Engineer: The target is a DUF3168 domain-containing protein from Massilia: MTPHEQIRLVLGELAGGRVFPGIADAGTPTPYVTFQVIGGPPINFITGEVPAKRFMRVQINVWSDTSIEAFEVVEQVENAFHAEKVLQMEVLTNPSDTYDELTEHRGAMQEFQLFL

The starting design is a 65-residue minibinder: MTPAERARRRARLVRIFRRLERQTNAIHDYYVDRGQLMPPEVKRRLTDLIDRMARVDAAYQELAQ

The predicted pose of the binder on its target:
Amino acid sequence: MTPHEQIRLVLGELAGGRVFPGIADAGTPTPYVTFQVIGGPPINFITGEVPAKRFMRVQINVWSDTSIEAFEVVEQVENAFHAEKVLQMEVLTNPSDTYDELTEHRGAMQEFQLFL
Amino acid sequence: MTPAERARRRARLVRIFRRLERQTNAIHDYYVDRGQLMPPEVKRRLTDLIDRMARVDAAYQELAQ
């Protein structure tokens, strides 16, 4: 299972299922979650199979019409990651405010270390 | 290096990689099965094993056609 697939499975019911790698489509209803997996080159392909797991940095952004809702949803993300012991989650940053000028959505951003 | 020598070296690297992979999986499974987070010293050991796997993979890729 790829890191992106695993993150989507763990978060899949949050924000009404609106959880997207990278970028959400224009017009996506709030709240929604976007995520980026930040890691080095894969360790794998001796057999051409799925990459070996490693600790990776994951950036989560929650977007909403209000910062209050964005922060509430990012707390749910943290709880979901913590509940999945397979991920061996460690919080790397506190949640912080962000803003998307294009959509005018308020954001909450947080970063985690996950074993993916 | 002959093709036969290359094949033997590649096979050895696969065996080493698989052994390291089994060790990393065993550590991870131990903590997951118990609903526990790895303590810091275990994370360091796991990271060392993963670094070894990366070096074995790099050596394999240098020999691959």

How does it sit on the target?

Analyst: Every structure and binding outcome here is predicted, and none is measured. The binder has two helices joined by a loop, which lies against target Gln88. Nearby, the binder's first helix covers target Val86 and Phe115, while its second meets target Phe55 and Glu90. Farther along, both helices reach the target loop around Ile43 to Thr47.

Engineer: We'll call the best design so far the template. Binder Lys43, on the second helix, rests on target Phe55, forms a salt bridge with Glu90 and hydrogen-bonds to Gln113. Does Lys43Arg do anything to binding at all?

Analyst: Yes, it strengthens predicted binding, and this mutant becomes the template. Arginine keeps those contacts, lies against target Glu90 and adds a hydrogen bond to the Gln88 backbone. Its broad guanidinium group probably reaches more partners at once than lysine's amine can.

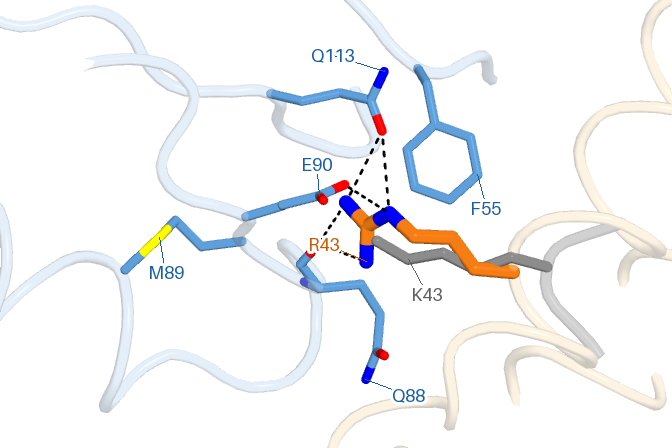
Lys43Arg, with the old side chain gray, the new one orange, and target Phe55, Gln88, Met89, Glu90 and Gln113 blue. Only one of the repeated predictions is pictured each time, with dashes for its possible hydrogen bonds; the text follows the consensus of the predictions, so the two can differ.

Engineer: Binder Arg18, on the first helix, hydrogen-bonds to target Thr47, and binder Gln36, in the loop, bonds through its backbone to target Gln88. Does the mutant with Arg18Trp and Gln36Lys bind less well than the template?

Analyst: Yes, it is predicted to bind far less well. No reliable bound arrangement emerges, and the effects of the two substitutions can't be separated.

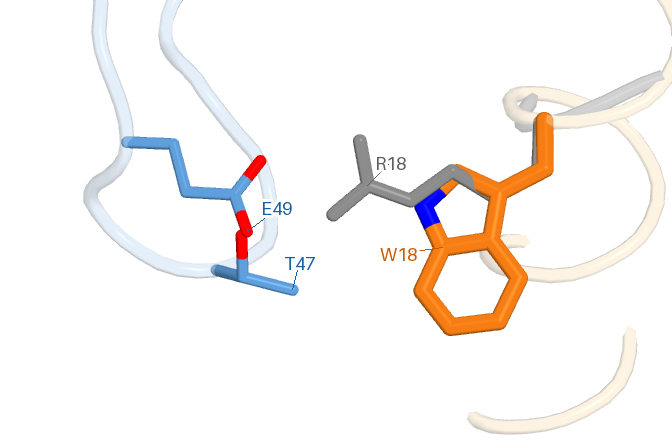
Arg18Trp, overlaid on the earlier pose, near target Thr47 and Glu49.

Engineer: Does Gln36Arg alone, at that same backbone contact with target Gln88, bring about stronger binding?

Analyst: No, predicted binding weakens sharply, and the binder's placement becomes uncertain. A backbone bond doesn't explain such dependence on the side chain. Positive charge may suit this loop position poorly, which would also fit the lysine mutant.

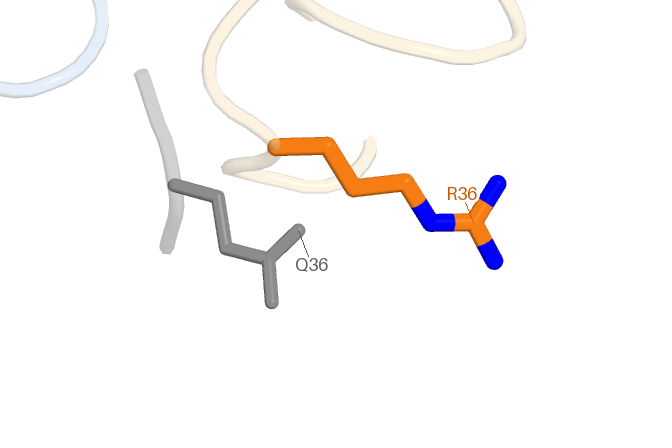
Gln36Arg, with no target residue close enough to be drawn.

Engineer: Next in the binder's loop, Leu37 rests against target Gln88. Explain what Leu37Val does to binding.

Analyst: It impairs modelled binding. Valine only grazes target Lys85 and Gln88, and binder Arg43 loses its packing against target Glu90. The shorter side chain, branched close to the backbone, may seat the loop less snugly.

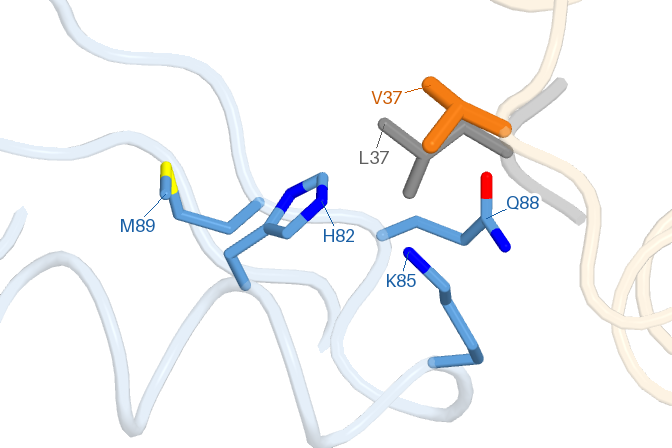
Leu37Val beside target His82, Lys85, Gln88 and Met89.

Engineer: Binder Glu21, on the first helix, has no lasting target contact, while loop residue Met38 touches target Gln88 and bonds to it through the backbone. Do Glu21Ile and Met38Glu together affect binding?

Analyst: Yes, they greatly weaken it in the prediction, leaving no dependable pose. A charge in place of methionine could be costly to bury, but the substitution at position 21 may also contribute.

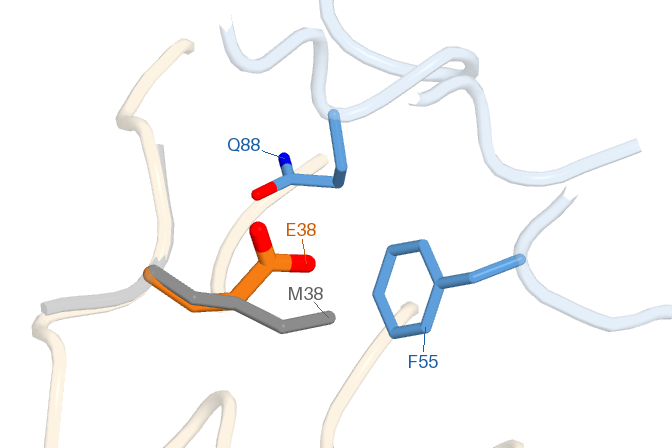
Met38Glu, overlaid on the earlier pose, with target Phe55 and Gln88.

Engineer: Binder Arg43 engages target Phe55, Gln88, Glu90 and Gln113. Does the Arg43Gln mutant bind less well than the template?

Analyst: Yes, its computed binding is much poorer, with no convincing docked position. Glutamine can hydrogen-bond, but it is shorter and neutral. Since lysine and arginine both pair with target Glu90, reach and positive charge probably matter here.

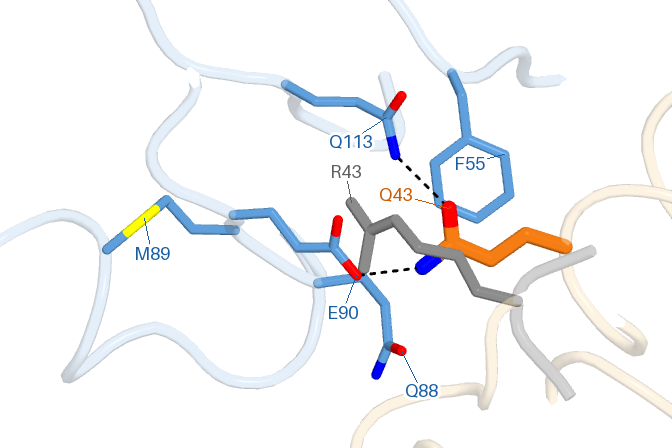
Arg43Gln among target Phe55, Gln88, Met89, Glu90 and Gln113.

Engineer: Binder Tyr60, late in the second helix, leans on target Ile46. Does Tyr60Arg bring about stronger binding?

Analyst: No, predicted binding roughly matches the template's, so tyrosine stays. Arginine also lies against target Ile46, suggesting that its hydrocarbon stem can stand in for the ring.

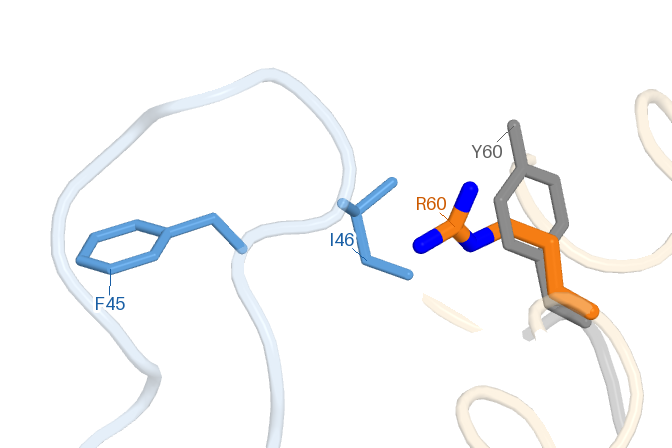
Tyr60Arg next to target Phe45 and Ile46.

Engineer: Its neighbor, binder Gln61, only brushes target Asn44, Phe45 and Ile46. Explain what Gln61Leu does.

Analyst: It enhances predicted binding and joins the template. Leucine settles against target Phe45, and binder Asp57 gains hydrogen bonds to the backbone of target Phe45 and Ile46. A nonpolar partner for the aromatic ring plausibly steadies this target loop where the aspartate can reach it.

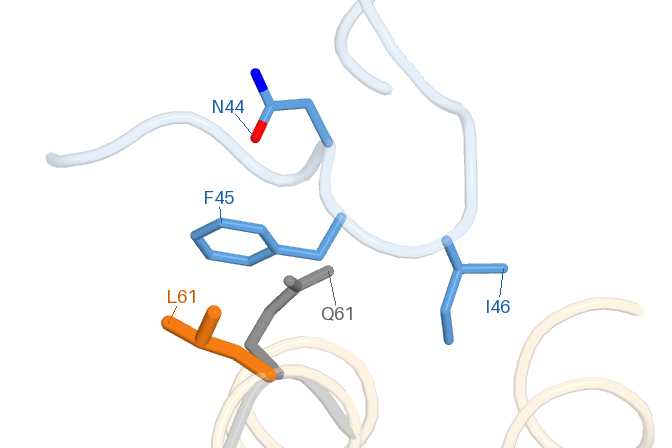
Gln61Leu facing target Asn44, Phe45 and Ile46.

Engineer: Binder Phe17, on the first helix, now contacts target Ile43, Ile46 and Thr47. Does Phe17Met change binding at all?

Analyst: Yes, it weakens modelled binding. Methionine meets target Phe45 instead, binder Leu61 loses that ring, and binder Asp57 loses its newly gained backbone bonds. The broad, rigid phenylalanine seems to hold the target loop in a shape that suits the second helix.

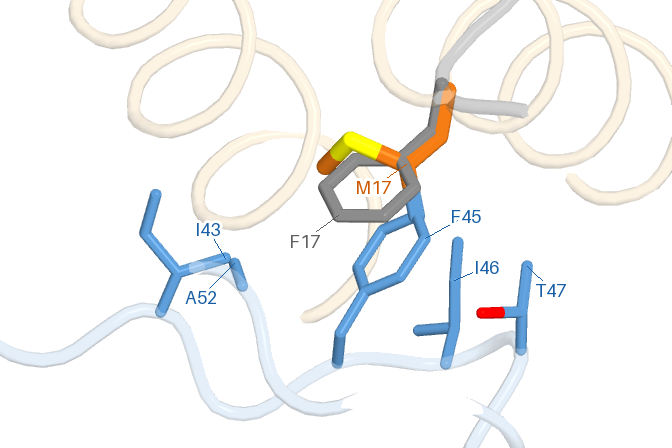
Phe17Met with target Ile43, Phe45, Ile46, Thr47 and Ala52.

Engineer: Binder His28, on the first helix, sits against target Val86 and Phe115 and bonds to the Val86 backbone. Binder Arg43 has its network around target Glu90. Does the mutant with His28Ile and Arg43Ser bind less well?

Analyst: Yes, far less well by prediction, and it can't be placed with confidence. Isoleucine's side chain can't hydrogen-bond, and serine lacks arginine's charge and length. Losing arginine might suffice, given Arg43Gln, so histidine's share is unknown.

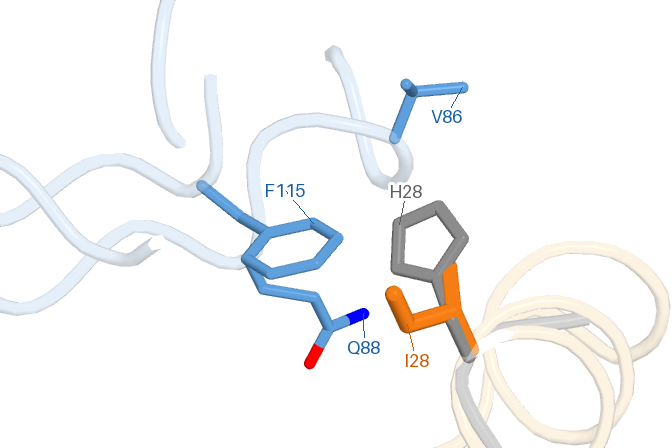
His28Ile, overlaid on the earlier pose, by target Val86, Gln88 and Phe115.

Engineer: Binder Val32, on the first helix, touches target Val86, and binder Leu61 touches target Phe45. Do Val32Thr and Leu61Gln produce stronger binding?

Analyst: No, computed binding falls steeply. Threonine still meets target Val86, but glutamine only skims Phe45, which binder Phe17 now contacts. Binder Asp57 loses its bonds to the backbone of target Asn44 and Phe45. Giving up leucine likely explains part of the drop, and a hydroxyl beside nonpolar Val86 may add to it.

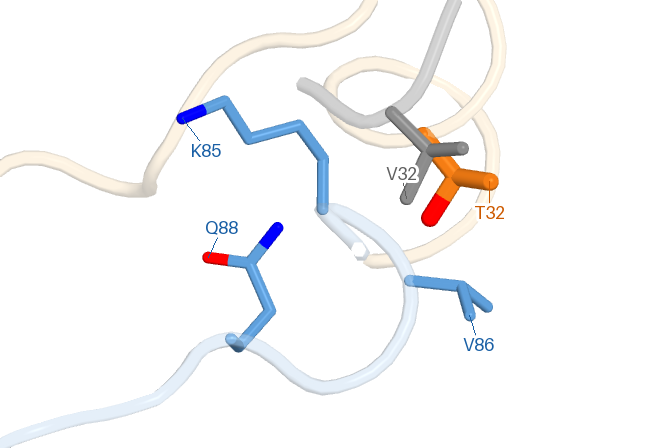
Val32Thr near target Lys85, Val86 and Gln88.

Engineer: Back to binder Met38, with its packing and backbone bond to target Gln88. Explain what Met38Leu does to binding.

Analyst: It impairs predicted binding. Leucine keeps both interactions, and binder Ile50 even gains contact with target Phe55, so the contacts don't account for the loss. Methionine's flexible, unbranched chain may simply fit better.

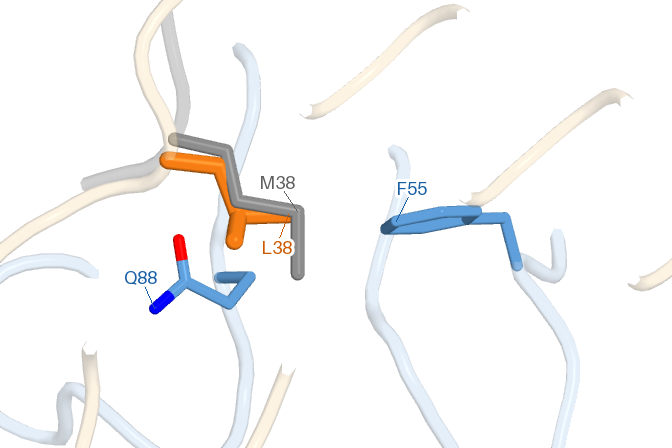
Met38Leu alongside target Phe55 and Gln88.

Engineer: Binder Leu37 lies on target Gln88, and binder Leu61 on target Phe45. Do Leu37Ile and Leu61Arg do anything to binding?

Analyst: Yes, they are expected to weaken it. Isoleucine retains the Gln88 contact, while arginine trades Phe45 packing for a bond to the target Asn44 backbone. Binder Asp57 loses its own bond there, and binder Tyr60 loses contact with target Phe45. That points toward position 61, though neither substitution is isolated.

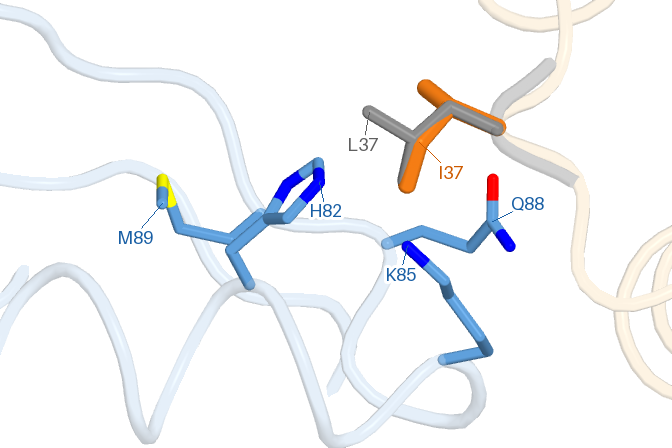
Leu37Ile beside target His82, Lys85, Gln88 and Met89.

Engineer: Leu61Phe alone replaces that same partner of target Phe45. Does this mutant bind less well than the template?

Analyst: Yes, less well in the prediction. Yet phenylalanine spreads over target Asn44, Phe45 and Ile46, and binder Arg18 gains packing against target Thr47. The added contacts don't explain the decline, though a rigid ring may fit less comfortably than leucine.

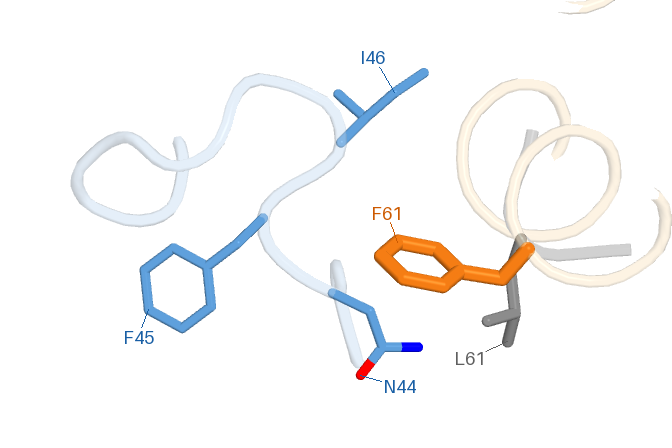
Leu61Phe facing target Asn44, Phe45 and Ile46.

Engineer: On the binder's second helix, Ile50 contacts target Arg54 and Phe115, and Tyr60 contacts target Phe45 and Ile46. Do Ile50Thr and Tyr60Ser bring about stronger binding?

Analyst: Yes, stronger binding is predicted, and both enter the template. Threonine keeps target Arg54 but loses Phe115, serine keeps tyrosine's partners, and binder Ala64 now reaches target Phe45. Smaller side chains may let the helix end settle closer, but neither substitution can be credited alone.

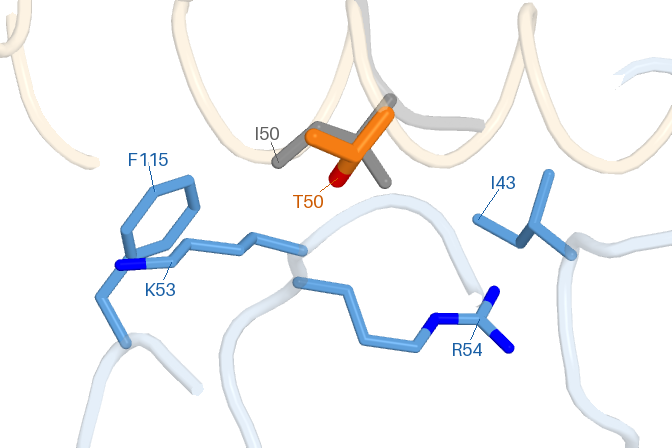
Ile50Thr among target Ile43, Lys53, Arg54 and Phe115.

Engineer: Binder Tyr31, on the first helix, makes only glancing contact with target Gln88. Explain what Tyr31Gly does.

Analyst: It severely impairs modelled binding, and no trustworthy pose remains. So faint a contact hardly explains that. Glycine favors helices poorly, and removing the ring may also deprive the binder's loop of support.

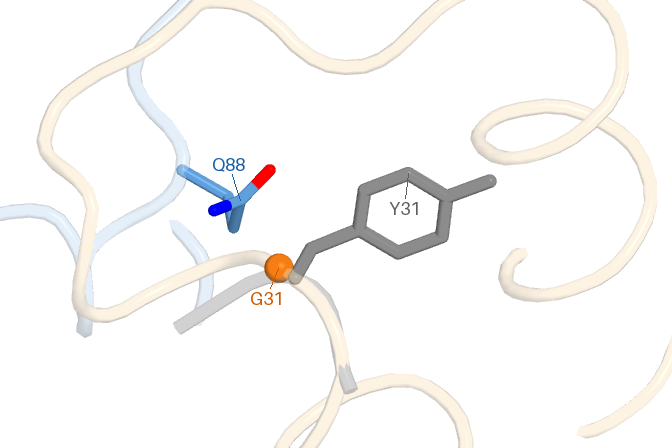
Tyr31Gly, overlaid on the earlier pose, near target Gln88.

Engineer: Binder Leu37 rests on target Gln88, and binder Arg43 ties into target Phe55, Gln88, Glu90 and Gln113. Do Leu37Phe and Arg43Ile affect binding at all?

Analyst: Yes, predicted binding is far weaker, and the binder shifts. Phenylalanine lands around target Gln59, Thr93 and Met109 to Glu111, and isoleucine on target Gly22. Binder Phe17 loses target Ile43 and Thr47, and binder Asp57 its bond to target Phe45. Removing arginine probably releases an anchor, though the new ring may contribute.

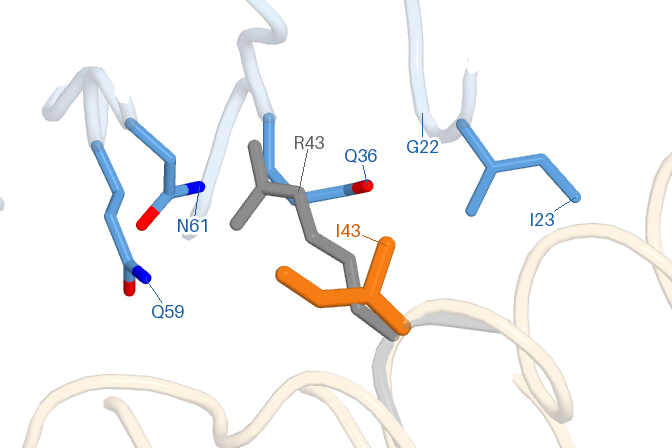
Arg43Ile, with the old binder overlaid on the new pose, near target Gly22, Ile23, Gln36, Gln59 and Asn61.

Engineer: Binder Leu61 still sits against target Phe45. Does the Leu61Trp mutant bind less well?

Analyst: Yes, its computed binding is weaker. Tryptophan keeps that contact, but binder Asp57 no longer packs against target Phe45. Together with Leu61Phe, this suggests that the site prefers a moderately sized aliphatic group to an aromatic one.

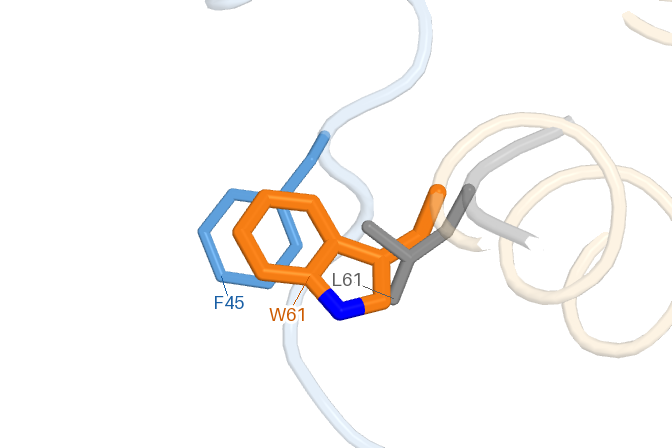
Leu61Trp next to target Phe45.

Engineer: Binder Phe17 spans target Ile43, Ile46 and Thr47. Does Phe17Leu give stronger binding than the template's?

Analyst: No, predicted binding weakens. Like methionine, leucine contacts target Phe45 instead. Binder Asp57 loses its packing there and its bonds to the backbone of target Phe45 and Ile46. Being nonpolar is apparently not enough without the ring's shape.

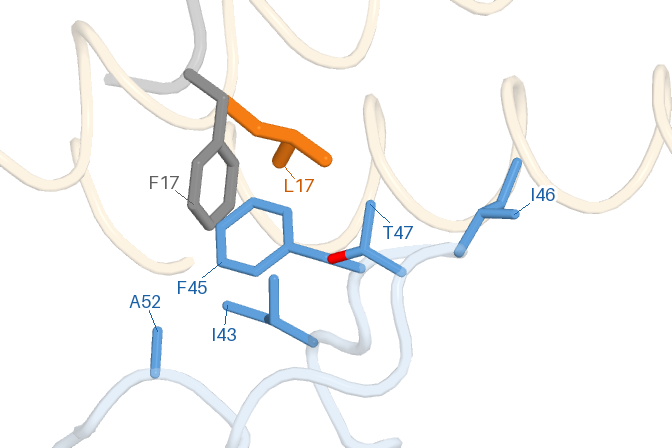
Phe17Leu with target Ile43, Phe45, Ile46, Thr47 and Ala52.

Engineer: Which design comes out best overall?

Analyst: The one carrying Lys43Arg, Ile50Thr, Tyr60Ser and Gln61Leu. It is predicted to bind far better than the start, with a confidently modelled interface. Its sequence is: MTPAERARRRARLVRIFRRLERQTNAIHDYYVDRGQLMPPEVRRRLTDLTDRMARVDAASLELAQ

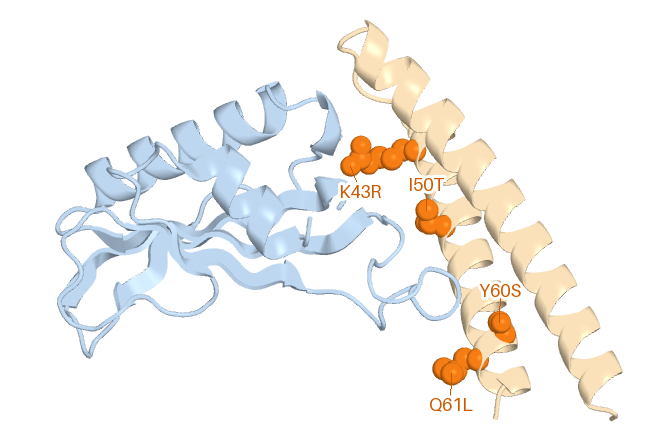
The final complex, with the target pale blue, the binder pale orange, and side chains that differ from the start as orange spheres.

Engineer: So what does this target want from a binder?

Analyst: The predictions favor a hold on two regions. Around target Gln88 and Glu90, they favor a long, positive side chain at binder position 43, preferably arginine, beside a loop that keeps Gln36, Leu37 and Met38. Binder His28, Val32 and Leu46 cover the adjoining nonpolar patch of target Phe55, Val86 and Phe115, although no mutant isolates their roles.

Along the target loop from Ile43 to Thr47, they favor a binder with phenylalanine at 17 and leucine at 61, which appear to support Asp57's hydrogen bonds to the target backbone. Smaller polar residues at binder positions 50 and 60 are favored as a pair.

In the binder, they argue against neutral residues at 43, new charges in the loop, glycine at 31, aliphatic replacements at 17, and polar or aromatic side chains at 61. Even conservative loop substitutions lower predicted binding, and extra contacts don't necessarily raise it.